The target is a response regulator from Cyanophyceae.

Target sequence: MITVLVIEDNLDFQKVLVTWLYLENFFVLTAENGAVGLQMIRTEQPDMVLCDLHMPILNGMSLLKLIRQEPKIASTFFFIMTAGCEDAAYQEAQRYRVDGWIDKSRIWERIPEIIAGRFR

Starting nanobody, numbered sequentially along the chain: EVQLVESGGGVVQPGGSLRLSCAASGSISSDNVMAWYRQAPGKQRELVALITVTGTSYSADSVKGRFTISRVNAKDTVYLQMNSLRPEDTALYYCYMLEFEGGRLRDYWGQGTLVTVSS

Every structure and every effect on binding described here comes from computation, not experiment.

## Trial 1

Do T56Y, F100W and L105F together improve or worsen the nanobody's binding? They are predicted to worsen it, so the starting design remains the reference, the best so far.

In CDR2, Y56 gives up threonine's hydrogen bond to target D12 but packs against target D12, F13 and V16. In CDR3, the larger W100 and F105 reach no new partners. Binder V33 and L50 lose touch with target T19, and binder T54 stops packing on target D12. Added bulk may disturb the fit, though no one substitution can be blamed.

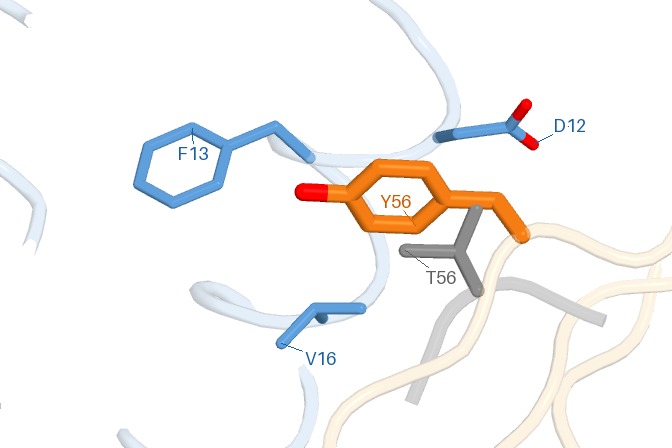
T56Y beside target D12, F13 and V16, with the old side chain gray, the new one orange and target residues blue, as in all close-ups. Throughout, dashed lines are the polar contacts of just the one model drawn; the text goes by what most predictions agree on, which may be fewer bonds.

## Trial 2

Would L50Y, T52Y and Y96E help or hurt the interaction? The prediction is that they hurt it badly, leaving no reliable binding pose.

In the reference, CDR2's L50 lies against target V16 and T19, T52 hydrogen-bonds to target D12, and CDR3's Y96 rests on target L23. Two tyrosines could crowd CDR2, while glutamate puts a charge beside a hydrophobic residue. Their effects cannot be separated.

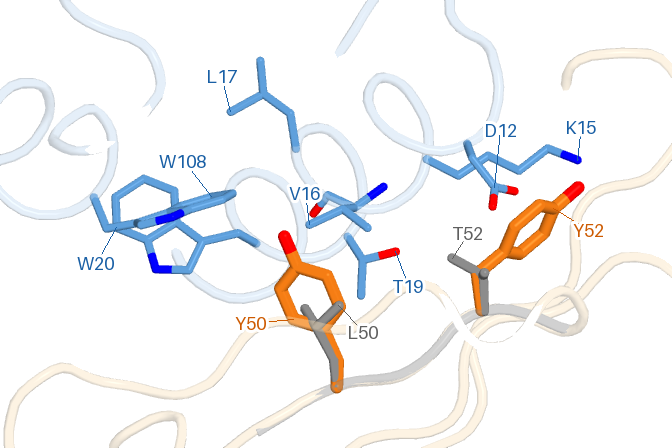
L50Y and T52Y overlaid on the reference pose, near target D12, K15, V16, T19 and W20.

## Trial 3

Where does T56Y alone stand relative to the reference? It is about level in predicted binding and is not kept.

The ring again trades a hydrogen bond to target D12 for wider packing on target D12, F13 and V16, while binder L50 loses target T19. Gains and losses seem to cancel. This suggests that the setback in trial 1 involved one or both CDR3 substitutions.

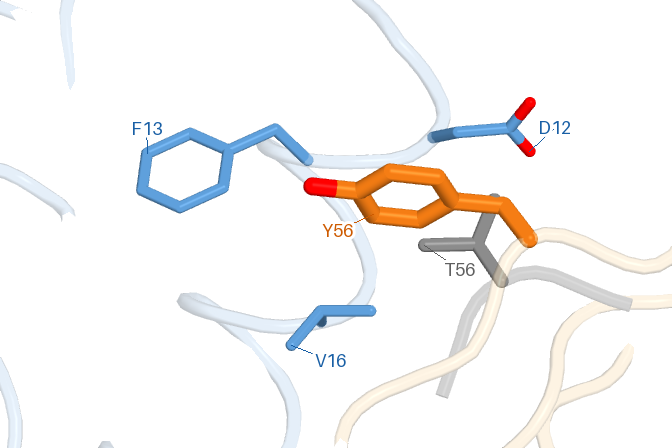
T56Y with target D12, F13 and V16.

## Trial 4

Is there any binding penalty from L105V? Yes, a large one is predicted, and the complex cannot be modelled with confidence.

CDR3's L105 spans target V18 and Y22. Valine is also hydrophobic, but it is shorter and branches nearer the backbone, so it may fail to reach this patch or may reshape the loop.

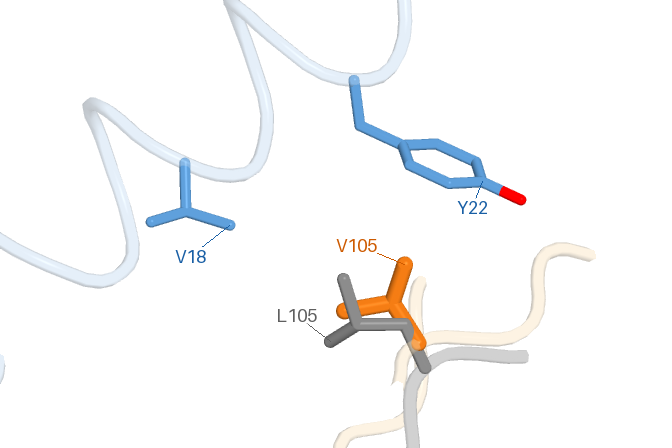
L105V with target V18 and Y22.

## Trial 5

Would you expect V33H to destabilise the complex? Yes, it is likely to be severely destabilised, and no dependable pose emerges.

CDR1's V33 fits against target K15 and T19. Histidine's larger, polar ring may not fit the space that valine occupies.

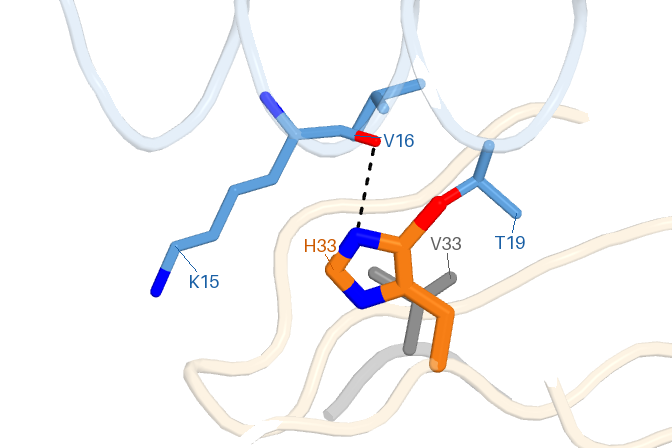
V33H with target K15, V16 and T19.

## Trial 6

Are T52V, T56Y and D107L tolerated without loss of affinity? Yes, and predicted affinity even improves. All three enter the new reference.

V52 exchanges a hydrogen bond to target D12 for packing on target K15, and Y56 covers target D12, F13 and V16. In CDR3, L107 keeps aspartate's contact with target Y22 and adds target L23, placing hydrocarbon where there was a charge. Binder R45 gains a hydrogen bond to the backbone of target L23 and binder Y58 reaches target V16, although binder W109 leaves target L23. Since T56Y alone was neutral, the gain probably involves T52V, D107L or both.

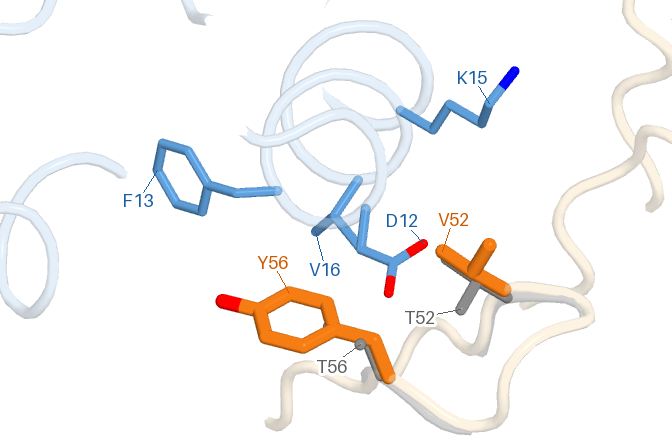
T56Y and T52V with target D12, F13, K15 and V16.

## Trial 7

Does V33Y improve or worsen binding? It is predicted to worsen it greatly, with no trustworthy pose.

Like histidine, tyrosine puts a ring where valine meets target K15 and T19. Two chemically different rings faring so poorly suggests that space is the constraint.

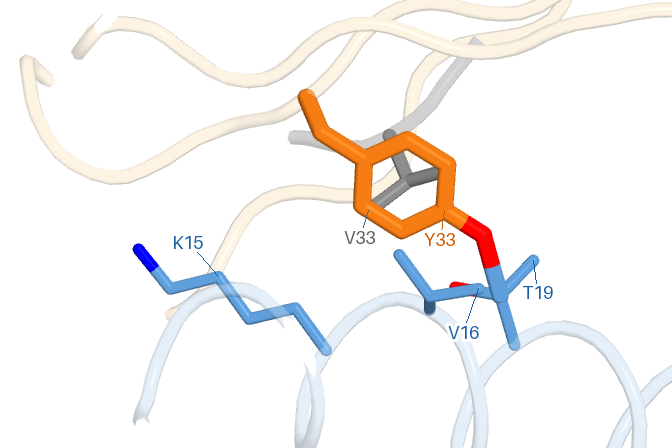
V33Y with target K15, V16 and T19.

## Trial 8

Would Y96R help or hurt? It hurts the modelled interaction.

Arginine still packs on target L23, but binder R45 loses its hydrogen bond to that residue's backbone. A flexible, charged side chain probably covers leucine less well than an aromatic ring does.

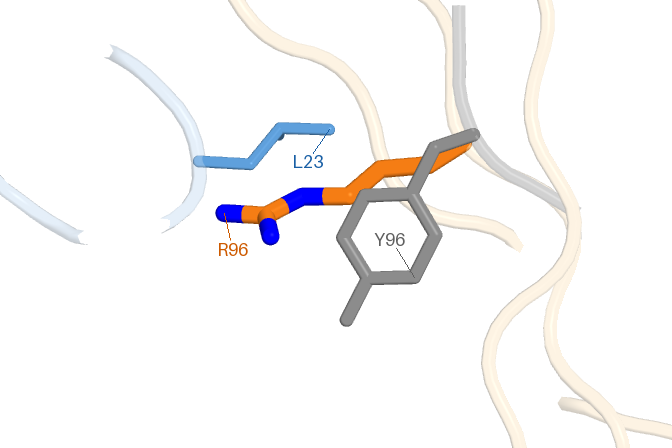
Y96R with target L23.

## Trial 9

Where does the variant with D31G, T54S and L98S stand? It falls far behind the reference in predicted binding, and its placement on the target is uncertain.

Glycine removes CDR1's salt bridge to target K15. Serine at 54 could still hydrogen-bond to target D12 but lacks threonine's methyl group, and serine at 98 removes most of a CDR3 side chain lying on target T19 and Y22. Any of these losses could matter.

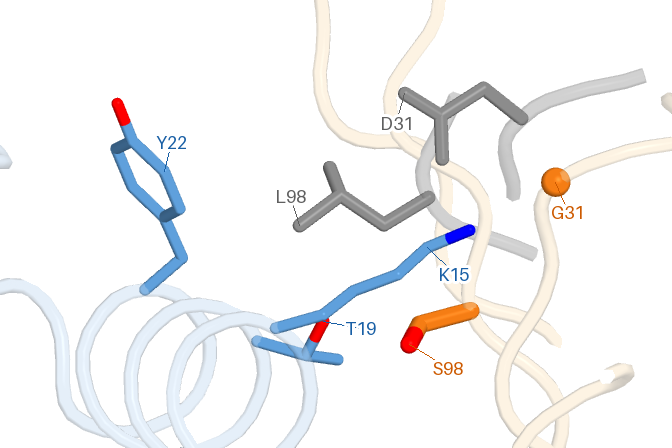
L98S and D31G with target K15, T19 and Y22.

## Trial 10

Does L98F carry a binding penalty? Yes, the prediction shows one.

Phenylalanine keeps leucine's contacts with target T19 and Y22 and extends to target L23, but binder L107 loses its hold on that same residue. The ring appears to displace a neighbor instead of adding useful coverage.

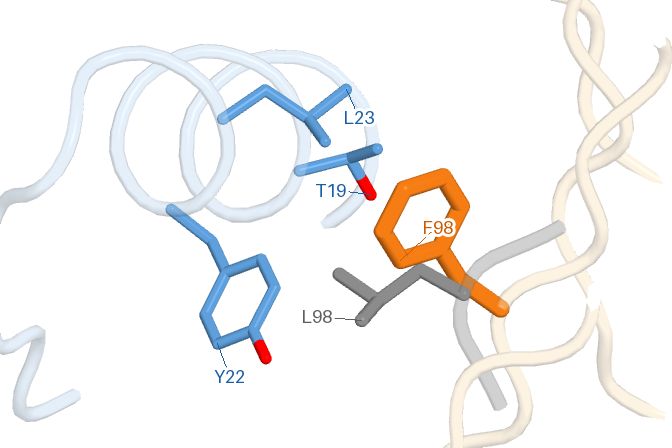
L98F with target T19, Y22 and L23.

## Trial 11

Would you expect V52F to destabilise the complex? Yes, it is likely to do so sharply, and the model finds no convincing pose.

V52 sits against target K15. Phenylalanine preserves the hydrophobic character but is much larger, so crowding is a plausible cause.

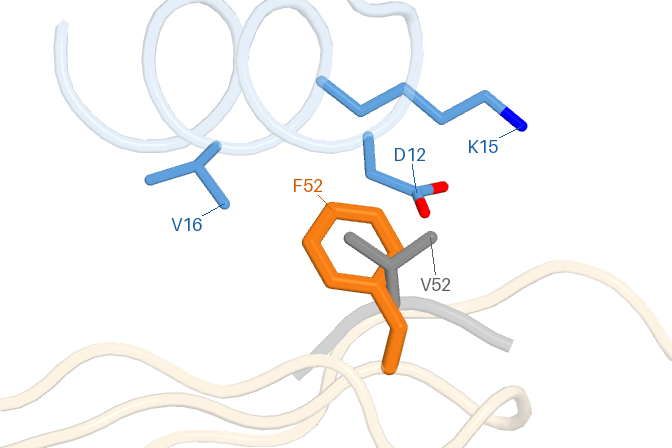
V52F with target D12, K15 and V16.

## Trial 12

Is V52I tolerated without loss of affinity? No, predicted affinity drops.

Isoleucine keeps target K15 and also touches target D12. However, binder R45 loses its bond to the target L23 backbone, and binder Y58 loses target V16. Even one extra carbon may shift how the nanobody sits, consistent with the larger penalty for phenylalanine.

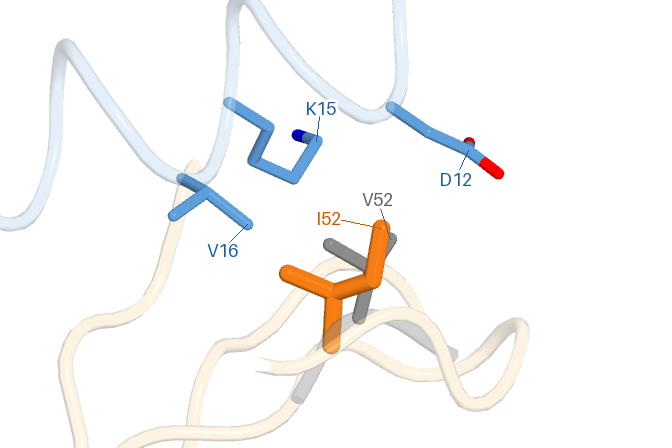
V52I with target D12, K15 and V16.

## Trial 13

Does L50N improve or worsen binding? It worsens computed binding.

Leucine packs on target V16 and T19, whereas asparagine only grazes V16. Its polar amide seems a poor match for this largely nonpolar surface.

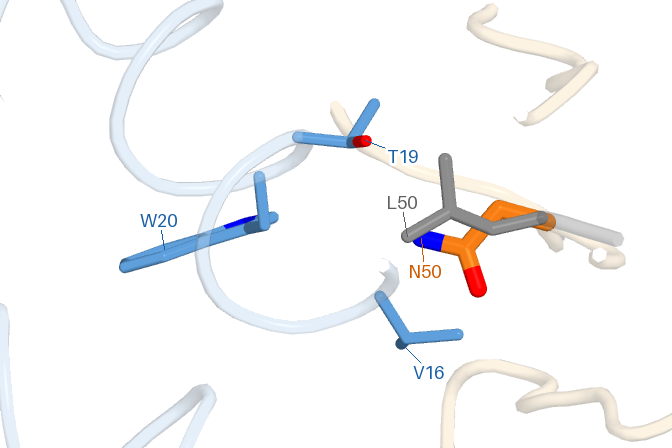
L50N with target V16, T19 and W20.

## Trial 14

Would L50I help or hurt? It is predicted to help, and this variant becomes the reference.

Isoleucine retains target V16 and T19 and adds target W20. It has leucine's size and hydrophobicity, so the benefit probably comes from its different branching, which suits the shape of this patch.

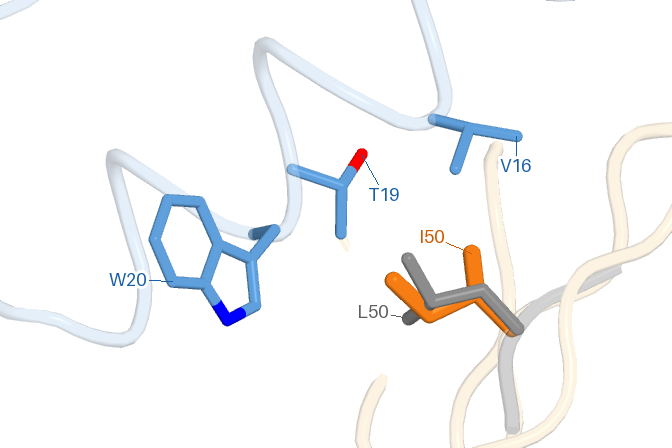
L50I with target V16, T19 and W20.

## Trial 15

Where do I50T, T54N and Y58F leave the design? They put it far behind the reference in modelled binding.

T50 only brushes target V16, giving up target T19 and W20. N54 keeps the hydrogen bond to target D12 but loses the packing, and binder V52 also loses contact with D12. F58 stays on target W108, as tyrosine did. The loss at position 50 echoes L50N, though this trial does not isolate it.

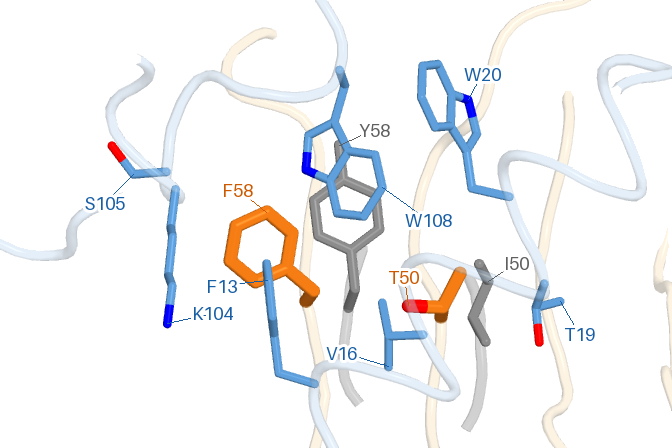
Y58F and I50T amid target residues including V16, T19, W20 and W108.

## Trial 16

Is there any binding penalty from V33T? None is predicted; it brings a gain, and T33 joins the reference.

Threonine has nearly valine's shape and preserves the packing on target K15 and T19, while its hydroxyl adds a hydrogen bond to T19. Binder V52 also regains contact with target K15. Set beside the two rings tried here, this suggests that polarity is welcome when the side chain stays small and finds a partner.

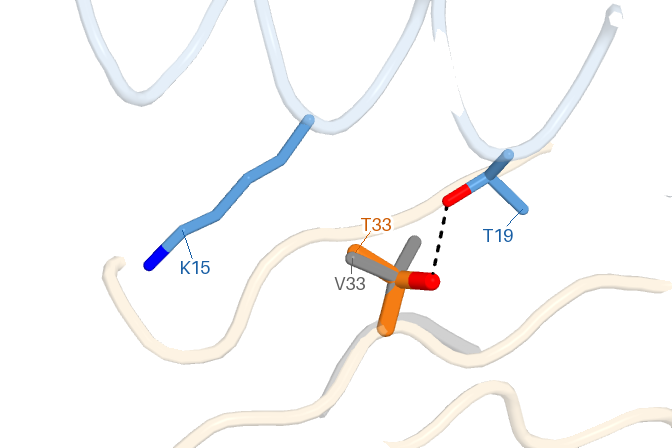
V33T with target K15 and T19.

## Trial 17

Would you expect I50T, Y58L and L98Q to destabilise the complex? Yes, it is likely to be much less stable.

T50 holds target V16 but loses target T19 and W20, while L58 keeps tyrosine's partners, target V16 and W108. Q98 stays on target T19 and hydrogen-bonds to the target K15 backbone, but leaves target Y22. Binder Y96 reaches target T19, yet binder T33 loses both its packing and its hydrogen bond. The new contacts apparently cannot make up for these combined losses.

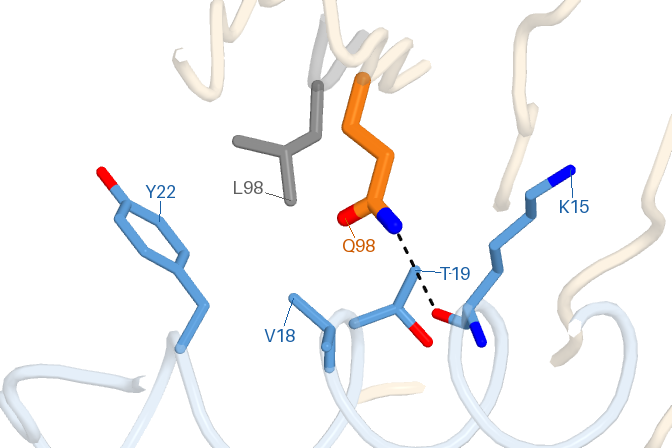
L98Q with target K15, V18, T19 and Y22.

## Trial 18

Is L98K tolerated without loss of affinity? No, a large loss is predicted.

Lysine still packs on target T19 and Y22, and binder Y96 and W109 pick up target T19 and L23, respectively. But binder T33 loses target K15 and its hydrogen bond to target T19, and binder R45 loses its bond to the target L23 backbone. A positive charge on this mostly nonpolar patch, near target K15, may unsettle its neighbors.

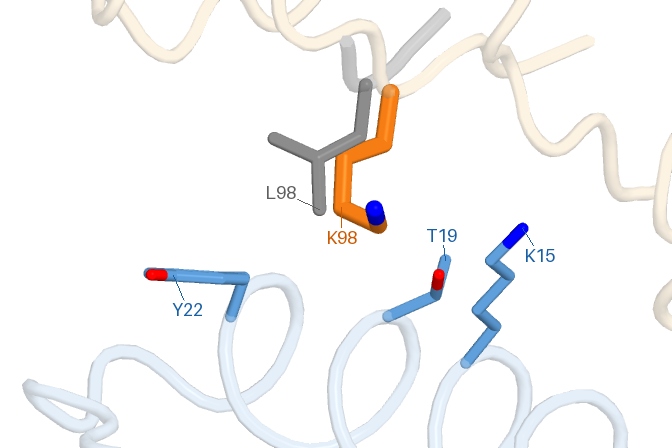
L98K with target K15, T19 and Y22.

## What the target wants

The best design comes from trial 16 and carries V33T, L50I, T52V, T56Y and D107L. Its interface is modelled with confidence, and its predicted binding is far better than the starting design's.

Final sequence: EVQLVESGGGVVQPGGSLRLSCAASGSISSDNTMAWYRQAPGKQRELVAIIVVTGYSYSADSVKGRFTISRVNAKDTVYLQMNSLRPEDTALYYCYMLEFEGGRLRLYWGQGTLVTVSS

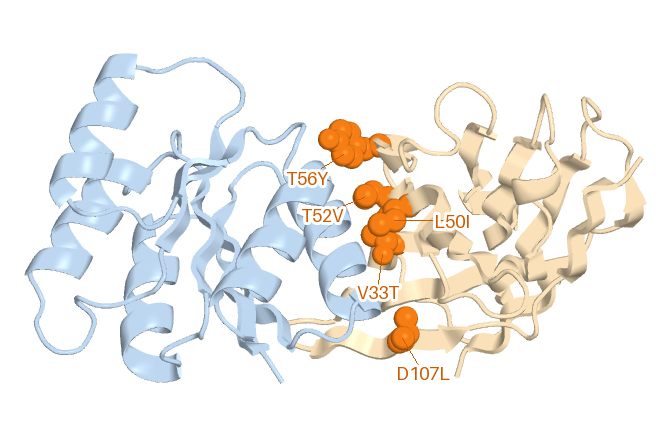
The final complex, with the target pale blue, the binder pale orange and side chains that differ from the start as orange spheres.

The predictions favor closely fitted hydrophobic side chains along the target helix running from D12 to E24. On the binder, that means isoleucine at 50 against target V16, T19 and W20, leucine at 98 and 105 against target Y22, and tyrosine at 96 against target L23. Binder V52, Y56 and L107 are favored as a set, though Y56 alone is neutral.

Binder position 33 does best with a small side chain that can hydrogen-bond to target T19. The best model also pairs binder D31 with target K15, binder T54 with target D12, and binder R45 with the target L23 backbone, although none of these binder residues was varied alone.

The predictions disfavor rings at binder 33 and 98, anything larger than valine at 52, polar replacements at 50, positive charge at 96 or 98, and shortening at 105. They reward a new contact mainly when the neighboring contacts survive it.